Student: The target is a bacterial N-acetyltransferase, possibly just one domain of it: MIHESAIIDLGAEIHPDAKIWHFVHVCAGAKVAERVVLGQNVYVGPGVEIGAGTRVQNNVSVYEGVCLEDEVFVGPSVVFTNVKFPRAHVSRRHQFGKTVVRRGATIGANATIVCGVEIGEFSMVGAGAVVTKDVPPYALVIGVPAQVVGRMCECGVPLDGEHCPECAKS

The starting minibinder is: HERREVMTVGGYRFDTSIVKDGDYWVVVAKQFDEDGNHRQTARGRSKEEPTDEQLEATFRLFAR

Predicted structure:
Amino acid sequence: MIHESAIIDLGAEIHPDAKIWHFVHVCAGAKVAERVVLGQNVYVGPGVEIGAGTRVQNNVSVYEGVCLEDEVFVGPSVVFTNVKFPRAHVSRRHQFGKTVVRRGATIGANATIVCGVEIGEFSMVGAGAVVTKDVPPYALVIGVPAQVVGRMCECGVPLDGEHCPECAKS
Amino acid sequence: HERREVMTVGGYRFDTSIVKDGDYWVVVAKQFDEDGNHRQTARGRSKEEPTDEQLEATFRLFAR
């Protein structure tokens, strides 16, 4: 489903069961996989790849140089930067730092991801955090700058030691 | 500066407007089913004047 207010540039590739909501812009060469949901006012830059089942919430710009793997959750108003030291009078488009968000990672609302980092699989970035370095797999990071404060289960709850209190109930 | 064209893609009729606006060619296409009912309006852009092949590929995204 593609909402009629969306702008789909010629050359975009969108899987039939992706859901593209209001005011989304998908640039040429972008690849949107199966079961992806793009919330209102999401921007998908040229050639950006968004993996299967990933959900990008409202008001997120997924700039060129960002790759979202499968089953990623990107909370509303998350910011991905693309140049570490921008200057209005100096073009650094050839210096875009690449950012990869690995399978199953969650990025909380209003977090900032400074370019050139890897967000590890099944990690969780707390709401409003500013990530300036790689996030290890399964890590919970919070704050400004973001620091590791715990570990996450794949089911999305914090571990108690090595133990998931939710999964242990079964 | 404006080109209008009617295409059939995936059993739908697309009444298409193609207009150069600044650095982009802007495409607006009204999609109609076989009974003539308006289904939706597709919108897109291209840096180059779109070919019929490029328009067809894009309209297939809306015909699914």
């Amino acid at each position: 489903m593609i909402h009629e207010s969306a702008i789909i540039d010629l050359g975009a590739e969108i899987h039939p069961d992706a859901k593209i909501w209001h005011f989304v812009h998908v640039c040429a060469g972008a690849k949107v996989a199966e079961r992806v949901v793009l919330g209102q006012n999401v921007y998908v830059g040229p050639g950006v790849e968004i993996g299967a089942g990933t959900r990008v919430q409202n008001n997120v710009s997924v700039y060129e140089g960002v790759c979202l793997e499968d089953e990623v959750f990107v909370g509303p108003s998350v910011v991905f930067t693309n140049v570490k030291f921008p200057r209005a009078h100096v073009s650094r488009r050839h210096q875009f730092g690449k950012t990869v968000v690995r399978r199953g990672a969650t990025i909380g609302a209003n977090a900032t991801i400074v370019c050139g980092v890897e967000i590890g699989e099944f990690s969780m970035v707390g709401a409003g955090a500013v990530v300036t370095k790689d996030v290890p797999p399964y890590a919970l990071v919070i704050g400004v700058p973001a620091q590791v404060v715990g570990r996450m289960c794949e089911c999305g709850v914090p571990l108690d030691g090595e133990h998931c209190p939710e999964c242990a109930k079964s | 500066h404006e080109r209008r064209e009617v295409m059939t893609v995936g059993g739908y009729r697309f009444d298409t407007s193609i207009v150069k606006d600044g650095d982009y060619w802007v495409v607006v296409a009204k999609q109609f089913d076989e009974d003539g009912n308006h289904r939706q309006t597709a919108r897109g852009r291209s840096k180059e004047e779109p070919t019929d092949e490029q328009l067809e590929a894009t309209f297939r995204l809306f015909a699914r």

Tutor: Every structure and binding effect here is a computational prediction, presumably reasonable but not measured.

Student: The first mutant has serine in place of Thr41, glutamate in place of Arg45 and isoleucine in place of Arg64. On the target, Thr41 hydrogen-bonds to Glu4, Arg45 salt-bridges Asp9 and contacts Ile7, Leu10 and His25, and Arg64 meets Ile14 and Pro16. Is this predicted to strengthen or weaken binding?

Tutor: To weaken it greatly, leaving no reliable pose. Glutamate probably repels target Asp9, though the three effects cannot be separated.

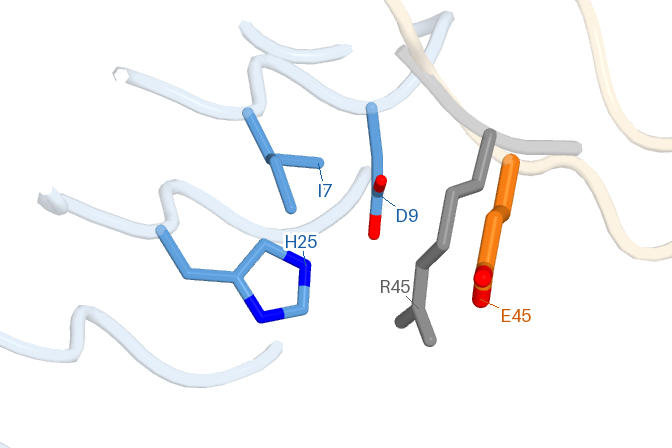
Glutamate (orange) in place of binder Arg45 (gray), with target Ile7, Asp9 and His25 (blue). The close-ups each come from a single predicted structure, whose polar contacts are dashed; the description keeps to bonds found in a majority of the models.

Student: Binder Leu61 rests against target Ile14. Might alanine in its place be expected to bind more poorly?

Tutor: Yes, far poorer binding is expected, with no dependable docking. Alanine is probably too short to cover that hydrophobic patch from the binder's helix.

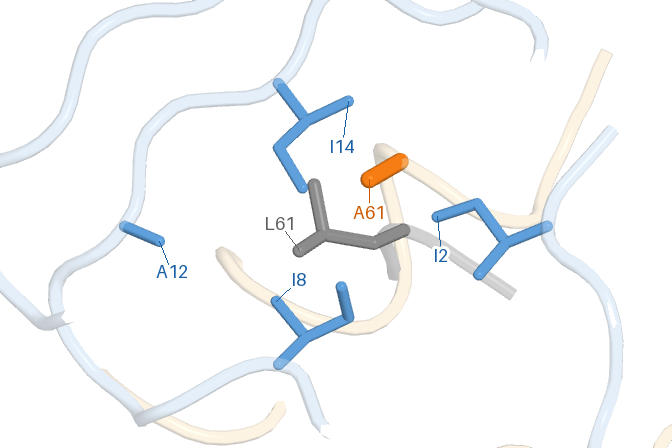
Alanine in place of Leu61, near target Ile2, Ile8, Ala12 and Ile14.

Student: Binder Gln40 grazes target Ile2 and Glu4, Ser46 meets target Leu10, and Phe62 covers target Ile2. Does binding improve with isoleucine in place of Gln40, asparagine in place of Ser46 and methionine in place of Phe62?

Tutor: No, predicted binding declines sharply, and the placement is uncertain. Losing the aromatic ring or crowding position 46 could contribute.

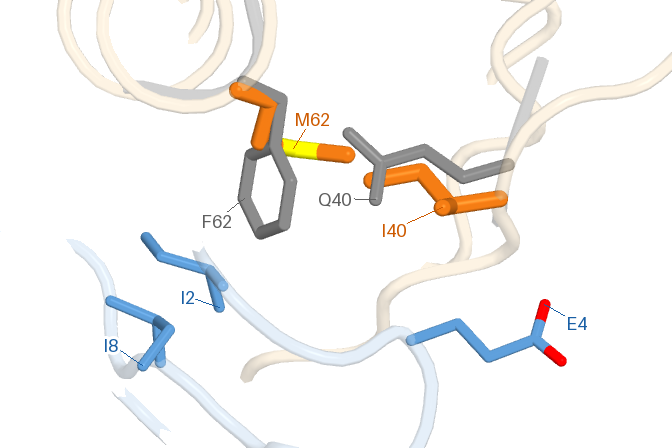
Isoleucine in place of Gln40 and methionine in place of Phe62, near target Ile2, Glu4 and Ile8.

Student: Binder Arg43 hydrogen-bonds to the target backbone at Glu4 and Ile8. Does glutamate in place of both Gln40 and Arg43, with leucine in place of Phe62, outperform the incumbent?

Tutor: No, it is predicted to underperform badly, with no convincing bound arrangement. The added negative charges may be unwelcome near target Glu4.

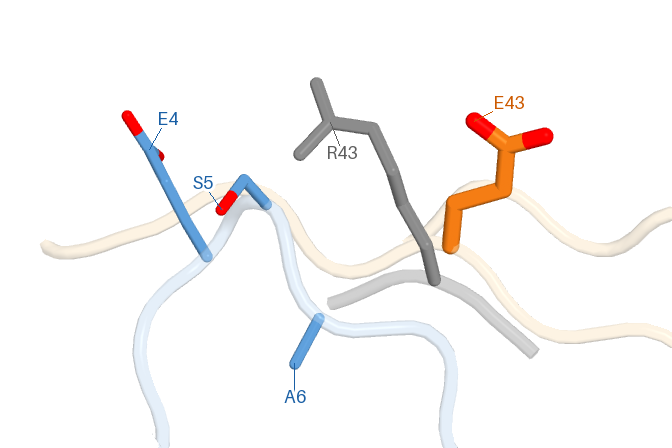
Glutamate in place of Arg43, overlaid on the incumbent's pose beside target Glu4, Ser5 and Ala6.

Student: On that same binder strand, how does binding shift with arginine in place of Gln40, threonine in place of Arg43 and valine in place of Ser46?

Tutor: It shifts far downward in the prediction, and no clear pose emerges. Threonine may fall short of the target backbone that arginine's side chain reaches, though any of the three could be responsible.

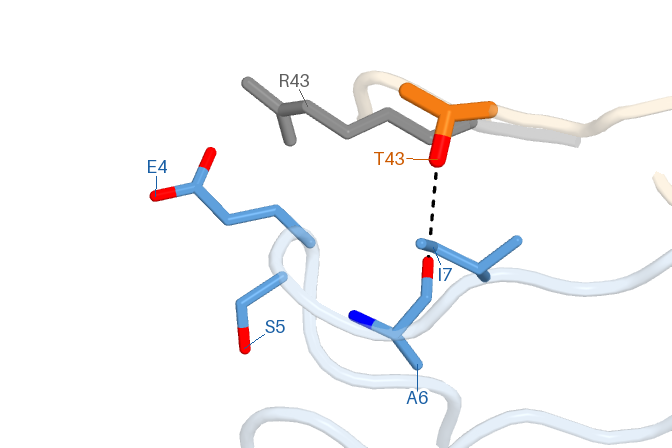
Threonine in place of Arg43, near target Glu4, Ser5, Ala6 and Ile7.

Student: Categorise threonine in place of Ser46, which lies against target Leu10: affinity-enhancing, affinity-reducing or affinity-neutral.

Tutor: Affinity-reducing, as modelled. Threonine still meets Leu10, but binder Arg45 loses its packing against target Ile7. The extra methyl group may nudge the strand out of position.

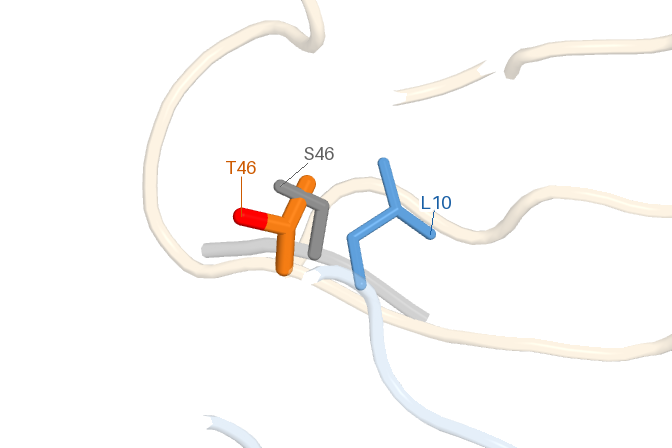
Threonine in place of Ser46, beside target Leu10.

Student: Is tyrosine in place of Phe62, the ring against target Ile2, predicted to strengthen or weaken binding?

Tutor: To strengthen it, so this mutant becomes the incumbent. Tyrosine keeps an aromatic face against Ile2 and adds a hydroxyl, but it finds no new partner, so its contacts do not explain the gain.

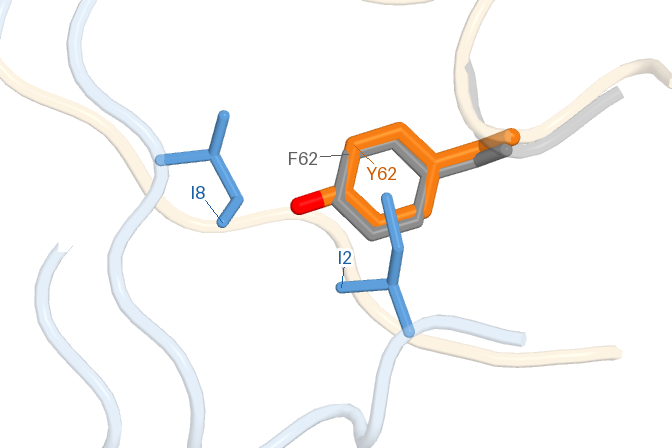
Tyrosine in place of Phe62, near target Ile2 and Ile8.

Student: Binder Arg43 now also leans on target Ile7. Might leucine in place of Arg43, methionine in place of Ser46 and valine in place of Tyr62 bind more poorly?

Tutor: Yes, much poorer binding is expected, without a trustworthy pose. Leucine's side chain cannot hydrogen-bond, methionine may crowd target Leu10, and valine offers target Ile2 less surface. Each could matter.

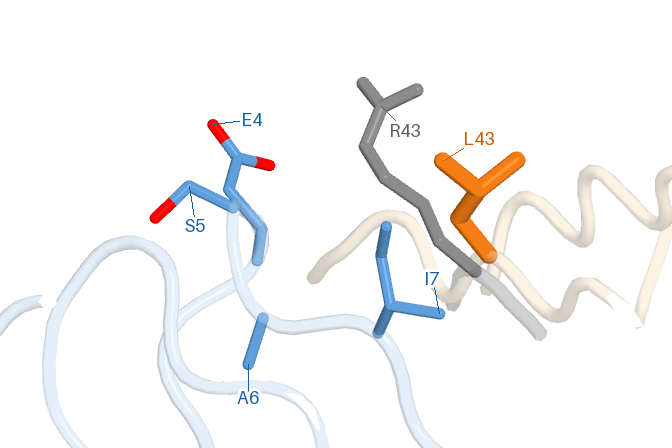
Leucine in place of Arg43, overlaid on the incumbent's pose beside target Glu4 through Ile7.

Student: Next come tryptophan in place of Arg43, tyrosine in place of Arg45 and aspartate in place of Tyr62, whose target partners include Glu4, Asp9 and Ile2, respectively. Does this outperform the incumbent?

Tutor: No, it is computed to underperform severely and cannot be placed reliably. Removing the salt bridge and putting a charge beside hydrophobic Ile2 are both plausible costs.

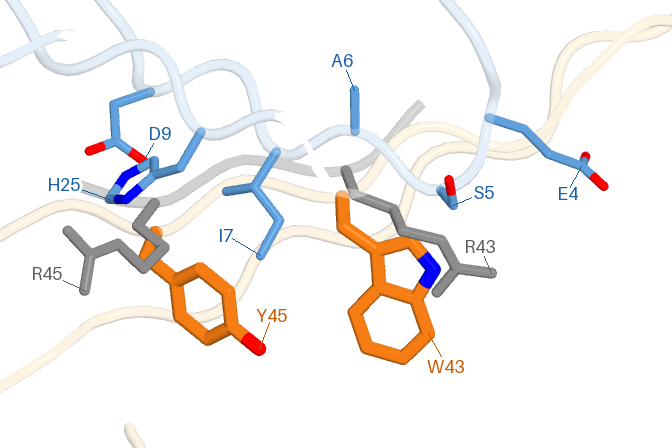
Tyrosine in place of Arg45 and tryptophan in place of Arg43, overlaid on the incumbent's pose near target Glu4, Ile7, Asp9 and His25.

Student: Pro50, in a binder loop, touches target Leu10. How does binding shift, if at all, with methionine in its place?

Tutor: Predicted binding drops steeply. Methionine still touches Leu10, but binder Thr41 loses its backbone hydrogen bond to target Glu4. Proline's rigidity may help keep the preceding strand aligned.

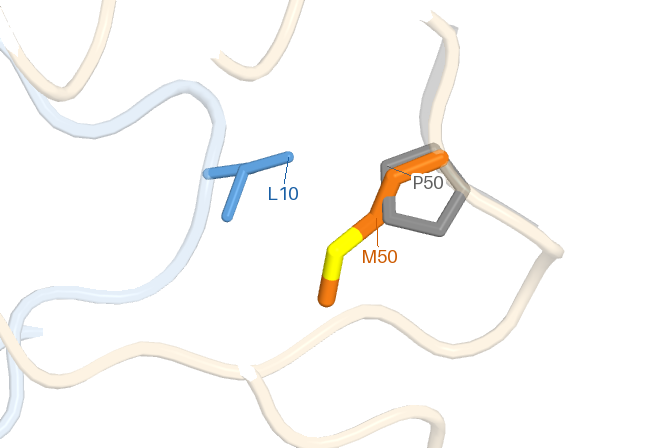
Methionine in place of Pro50, beside target Leu10.

Student: How would you categorise valine in place of Leu55, a helix residue that only brushes target Leu10?

Tutor: As affinity-reducing, by prediction. Valine's contact is equally marginal, and binder Thr58 no longer packs against Leu10. Leucine may support the helix's position, and valine generally suits helices less well.

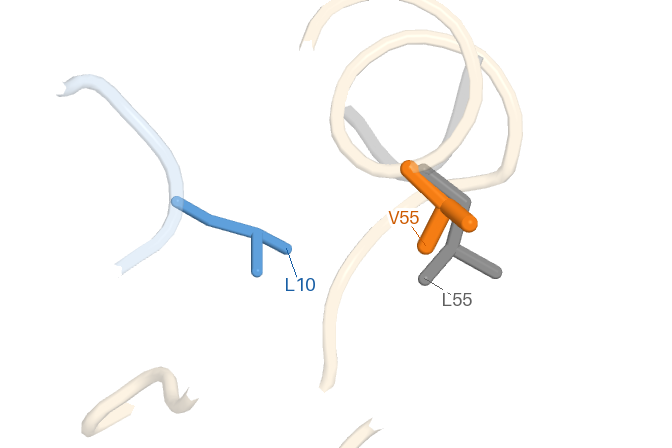
Valine in place of Leu55, near target Leu10.

Student: Binder Arg64 hydrogen-bonds to the target backbone at Ile14 and His15 and rests on target Pro16. Is histidine in its place predicted to strengthen or weaken binding?

Tutor: Neither; predicted binding stays about the same, and the incumbent stands. Histidine keeps the Pro16 contact without those hydrogen bonds, suggesting that they add little.

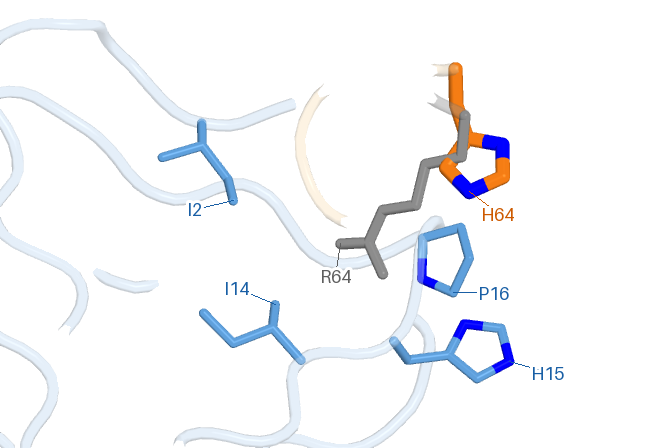
Histidine in place of Arg64, near target Ile2, Ile14, His15 and Pro16.

Student: Binder Gln54 skims target Leu10, while Thr58 sits against it. Might phenylalanine in place of Gln54, valine in place of Thr58 and glutamine in place of Arg64 bind more poorly?

Tutor: Yes, far poorer binding is expected, with no settled pose to explain why. Since position 64 tolerates histidine, I suspect the helix substitutions, but neither is tested alone.

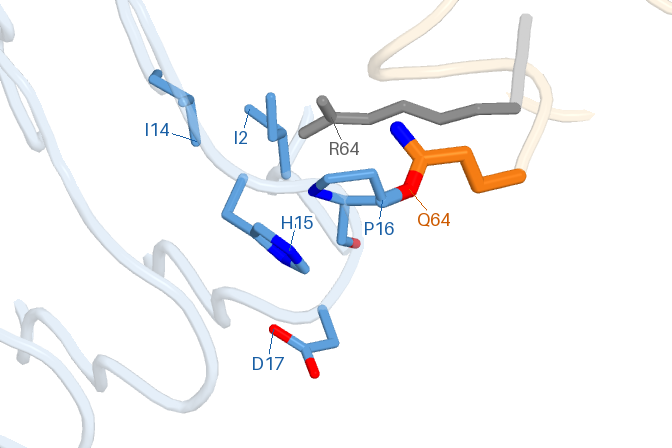
Glutamine in place of Arg64, near target Ile14, His15, Pro16 and Asp17.

Student: Consider arginine in place of Gly10, methionine in place of Gln31 and phenylalanine in place of Thr58. Of these binder residues, only Thr58 steadily touches the target, at Leu10. Does binding improve over the incumbent?

Tutor: Yes, predicted binding improves, and all three substitutions carry forward. Phe58 spans target Ile8 and Leu10. Binder Val27 now reaches Leu10 too, and Gln40 hydrogen-bonds to the backbone of target Ile2 and packs against target Glu4. Two hydrogen bonds go: Arg45's backbone bond to target Asp9, and Arg64's to target Ile14. The ring plausibly covers more hydrophobic surface, but the other substitutions may share the credit.

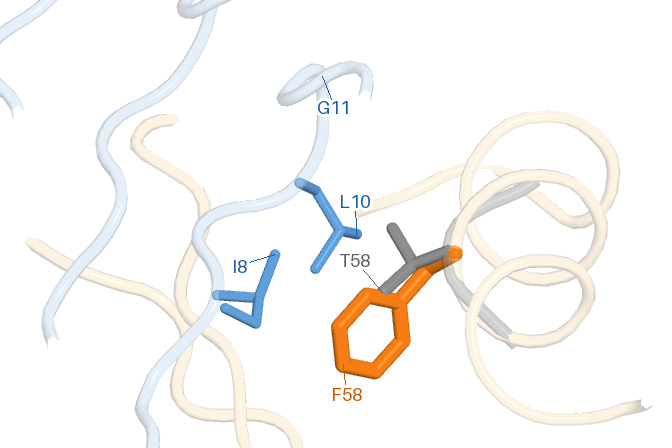
Phenylalanine in place of Thr58, near target Ile8, Leu10 and Gly11.

Student: Binder Tyr24 has no consistent target contact. Does tryptophan in its place outperform the new incumbent?

Tutor: No, they are predicted to perform alike, so Tyr24 stays. Tryptophan just grazes target Asp9, while binder Val27 loses touch with target Leu10. The position seems peripheral.

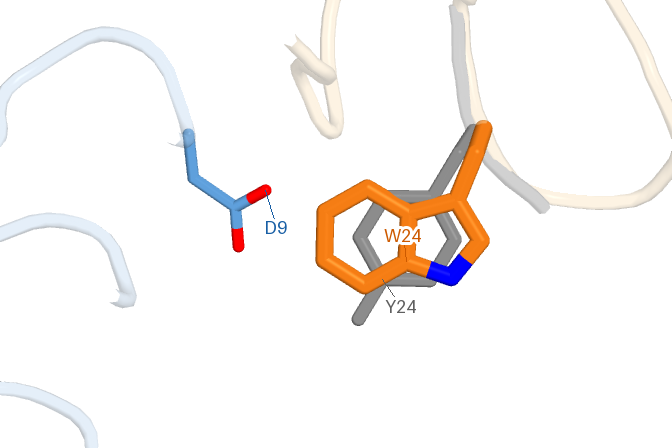
Tryptophan in place of Tyr24, near target Asp9.

Student: How does binding shift with glutamate in place of Gln40 and methionine in place of both Phe58 and Leu61? On the target, Gln40 contacts Ile2 and Glu4, Phe58 covers Ile8 and Leu10, and Leu61 meets Ile14.

Tutor: Modelled binding falls a long way. Glu40 only brushes target Ile2, Met58 keeps Leu10 alone, and Thr41 loses its bond to target Glu4. There are gains: Met61 touches target Ile8, Glu13 and Ile14, Arg43 meets target Ile7, and Arg45 regains its backbone bond to target Asp9. These apparently cannot offset the likely costs of a lost ring and an acid near Glu4.

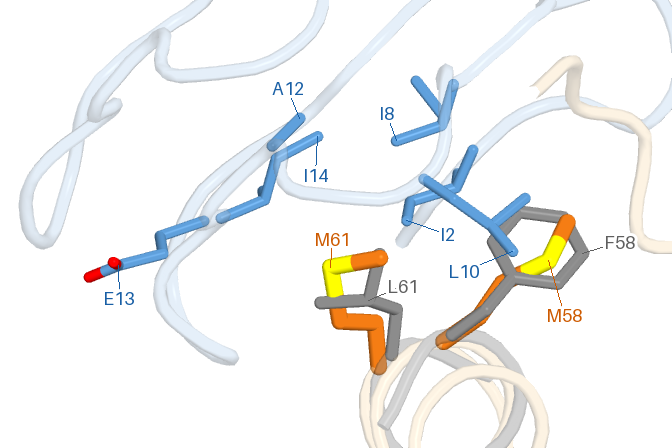
Methionine in place of Leu61 and Phe58, near target Ile8, Leu10, Glu13 and Ile14.

Student: Binder Arg64 now simply rests on target Pro16. Is tyrosine in its place affinity-enhancing, affinity-reducing or affinity-neutral?

Tutor: Affinity-neutral in the prediction, so it is not kept. Tyrosine retains that packing and hydrogen-bonds to the target backbone at Met1 and Pro16, while binder Val27 and Gln40 lose their packing against target Leu10 and Glu4, respectively. The changes may cancel, or bonds at the chain's end may count for little.

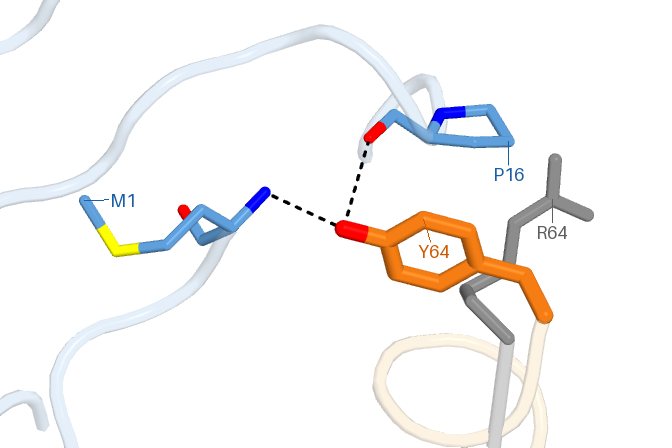
Tyrosine in place of Arg64, near target Met1 and Pro16.

Student: Take glycine in place of Gln40, glutamate in place of Gln54 and tryptophan in place of Phe58. Gln40 engages target Ile2 and Glu4, Gln54 skims target Leu10, and Phe58 spans target Ile8 and Leu10. Is binding predicted to strengthen or weaken?

Tutor: Neither; predicted binding is about level, and the incumbent remains. Trp58 packs against Leu10 and hydrogen-bonds to Ile8's backbone, while Gly40 hardly reaches Glu4. Binder Arg45 recovers its backbone bond to target Asp9, but Thr41 loses its bond to target Glu4 and Leu61 its packing against target Ile14. Gains and losses may balance.

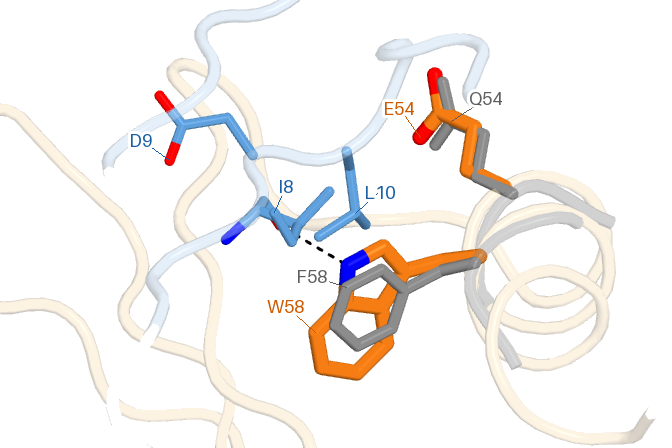
Tryptophan in place of Phe58 and glutamate in place of Gln54, near target Ile8, Asp9 and Leu10.

Student: Might tyrosine in place of Phe58, over target Ile8 and Leu10, be expected to bind more poorly?

Tutor: No, similar binding is expected, and Phe58 stays. Tyrosine keeps both contacts and hydrogen-bonds to Ile8's backbone. Binder Thr41 gains packing against target Glu4, and Arg45 trades contact with target Ile7 for a backbone bond to target Asp9. The ring seems to matter more than the added hydrogen bond.

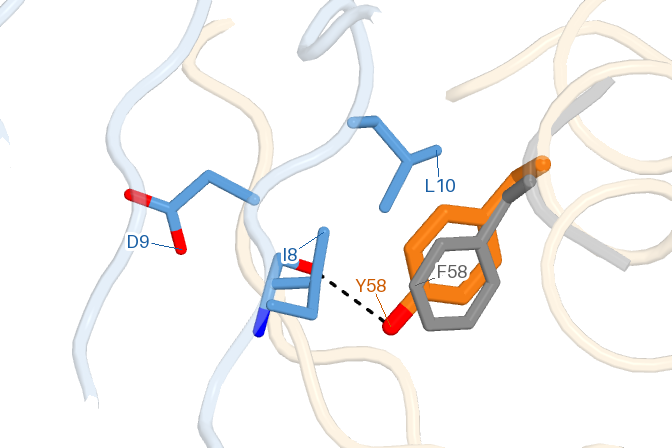
Tyrosine in place of Phe58, near target Ile8, Asp9 and Leu10.

Student: Which design comes out best overall?

Tutor: The one with arginine in place of Gly10, methionine in place of Gln31, phenylalanine in place of Thr58 and tyrosine in place of Phe62. It is predicted to bind far better than the start, with a confidently modelled interface. Its sequence is: HERREVMTVRGYRFDTSIVKDGDYWVVVAKMFDEDGNHRQTARGRSKEEPTDEQLEAFFRLYAR

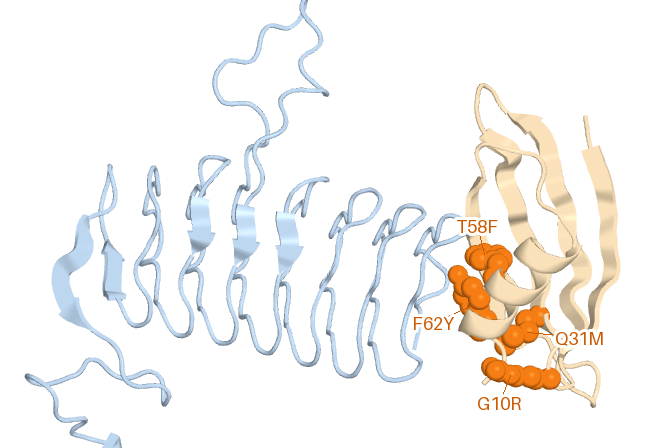
The final complex, with the target pale blue, the binder pale orange and side chains that differ from the start as orange spheres.

Student: So what does this target want from a binder?

Tutor: The predictions favor a strand that hydrogen-bonds along the target's loop at Glu4, Ile8 and Leu10. On that binder strand, they favor keeping Gln40 and Arg43, which reach the target backbone, and Arg45, which pairs with target Asp9 and His25, although the evidence for all three comes from combined substitutions.

They also favor covering the target's hydrophobic side chains from the binder's helix: an aromatic ring at 58 over target Ile8 and Leu10, leucine at 61 against target Ile14, and tyrosine at 62 against target Ile2. Around target Leu10, the binder does best with small Ser46, rigid Pro50 and Leu55. Binder positions 24 and 64 look more forgiving.

The predictions argue against shrinking Leu61, enlarging Ser46 or replacing Pro50 with a flexible residue and, less certainly, against losing either ring or placing acids near target Glu4 and Asp9. Extra hydrogen bonds do not by themselves guarantee better predicted binding.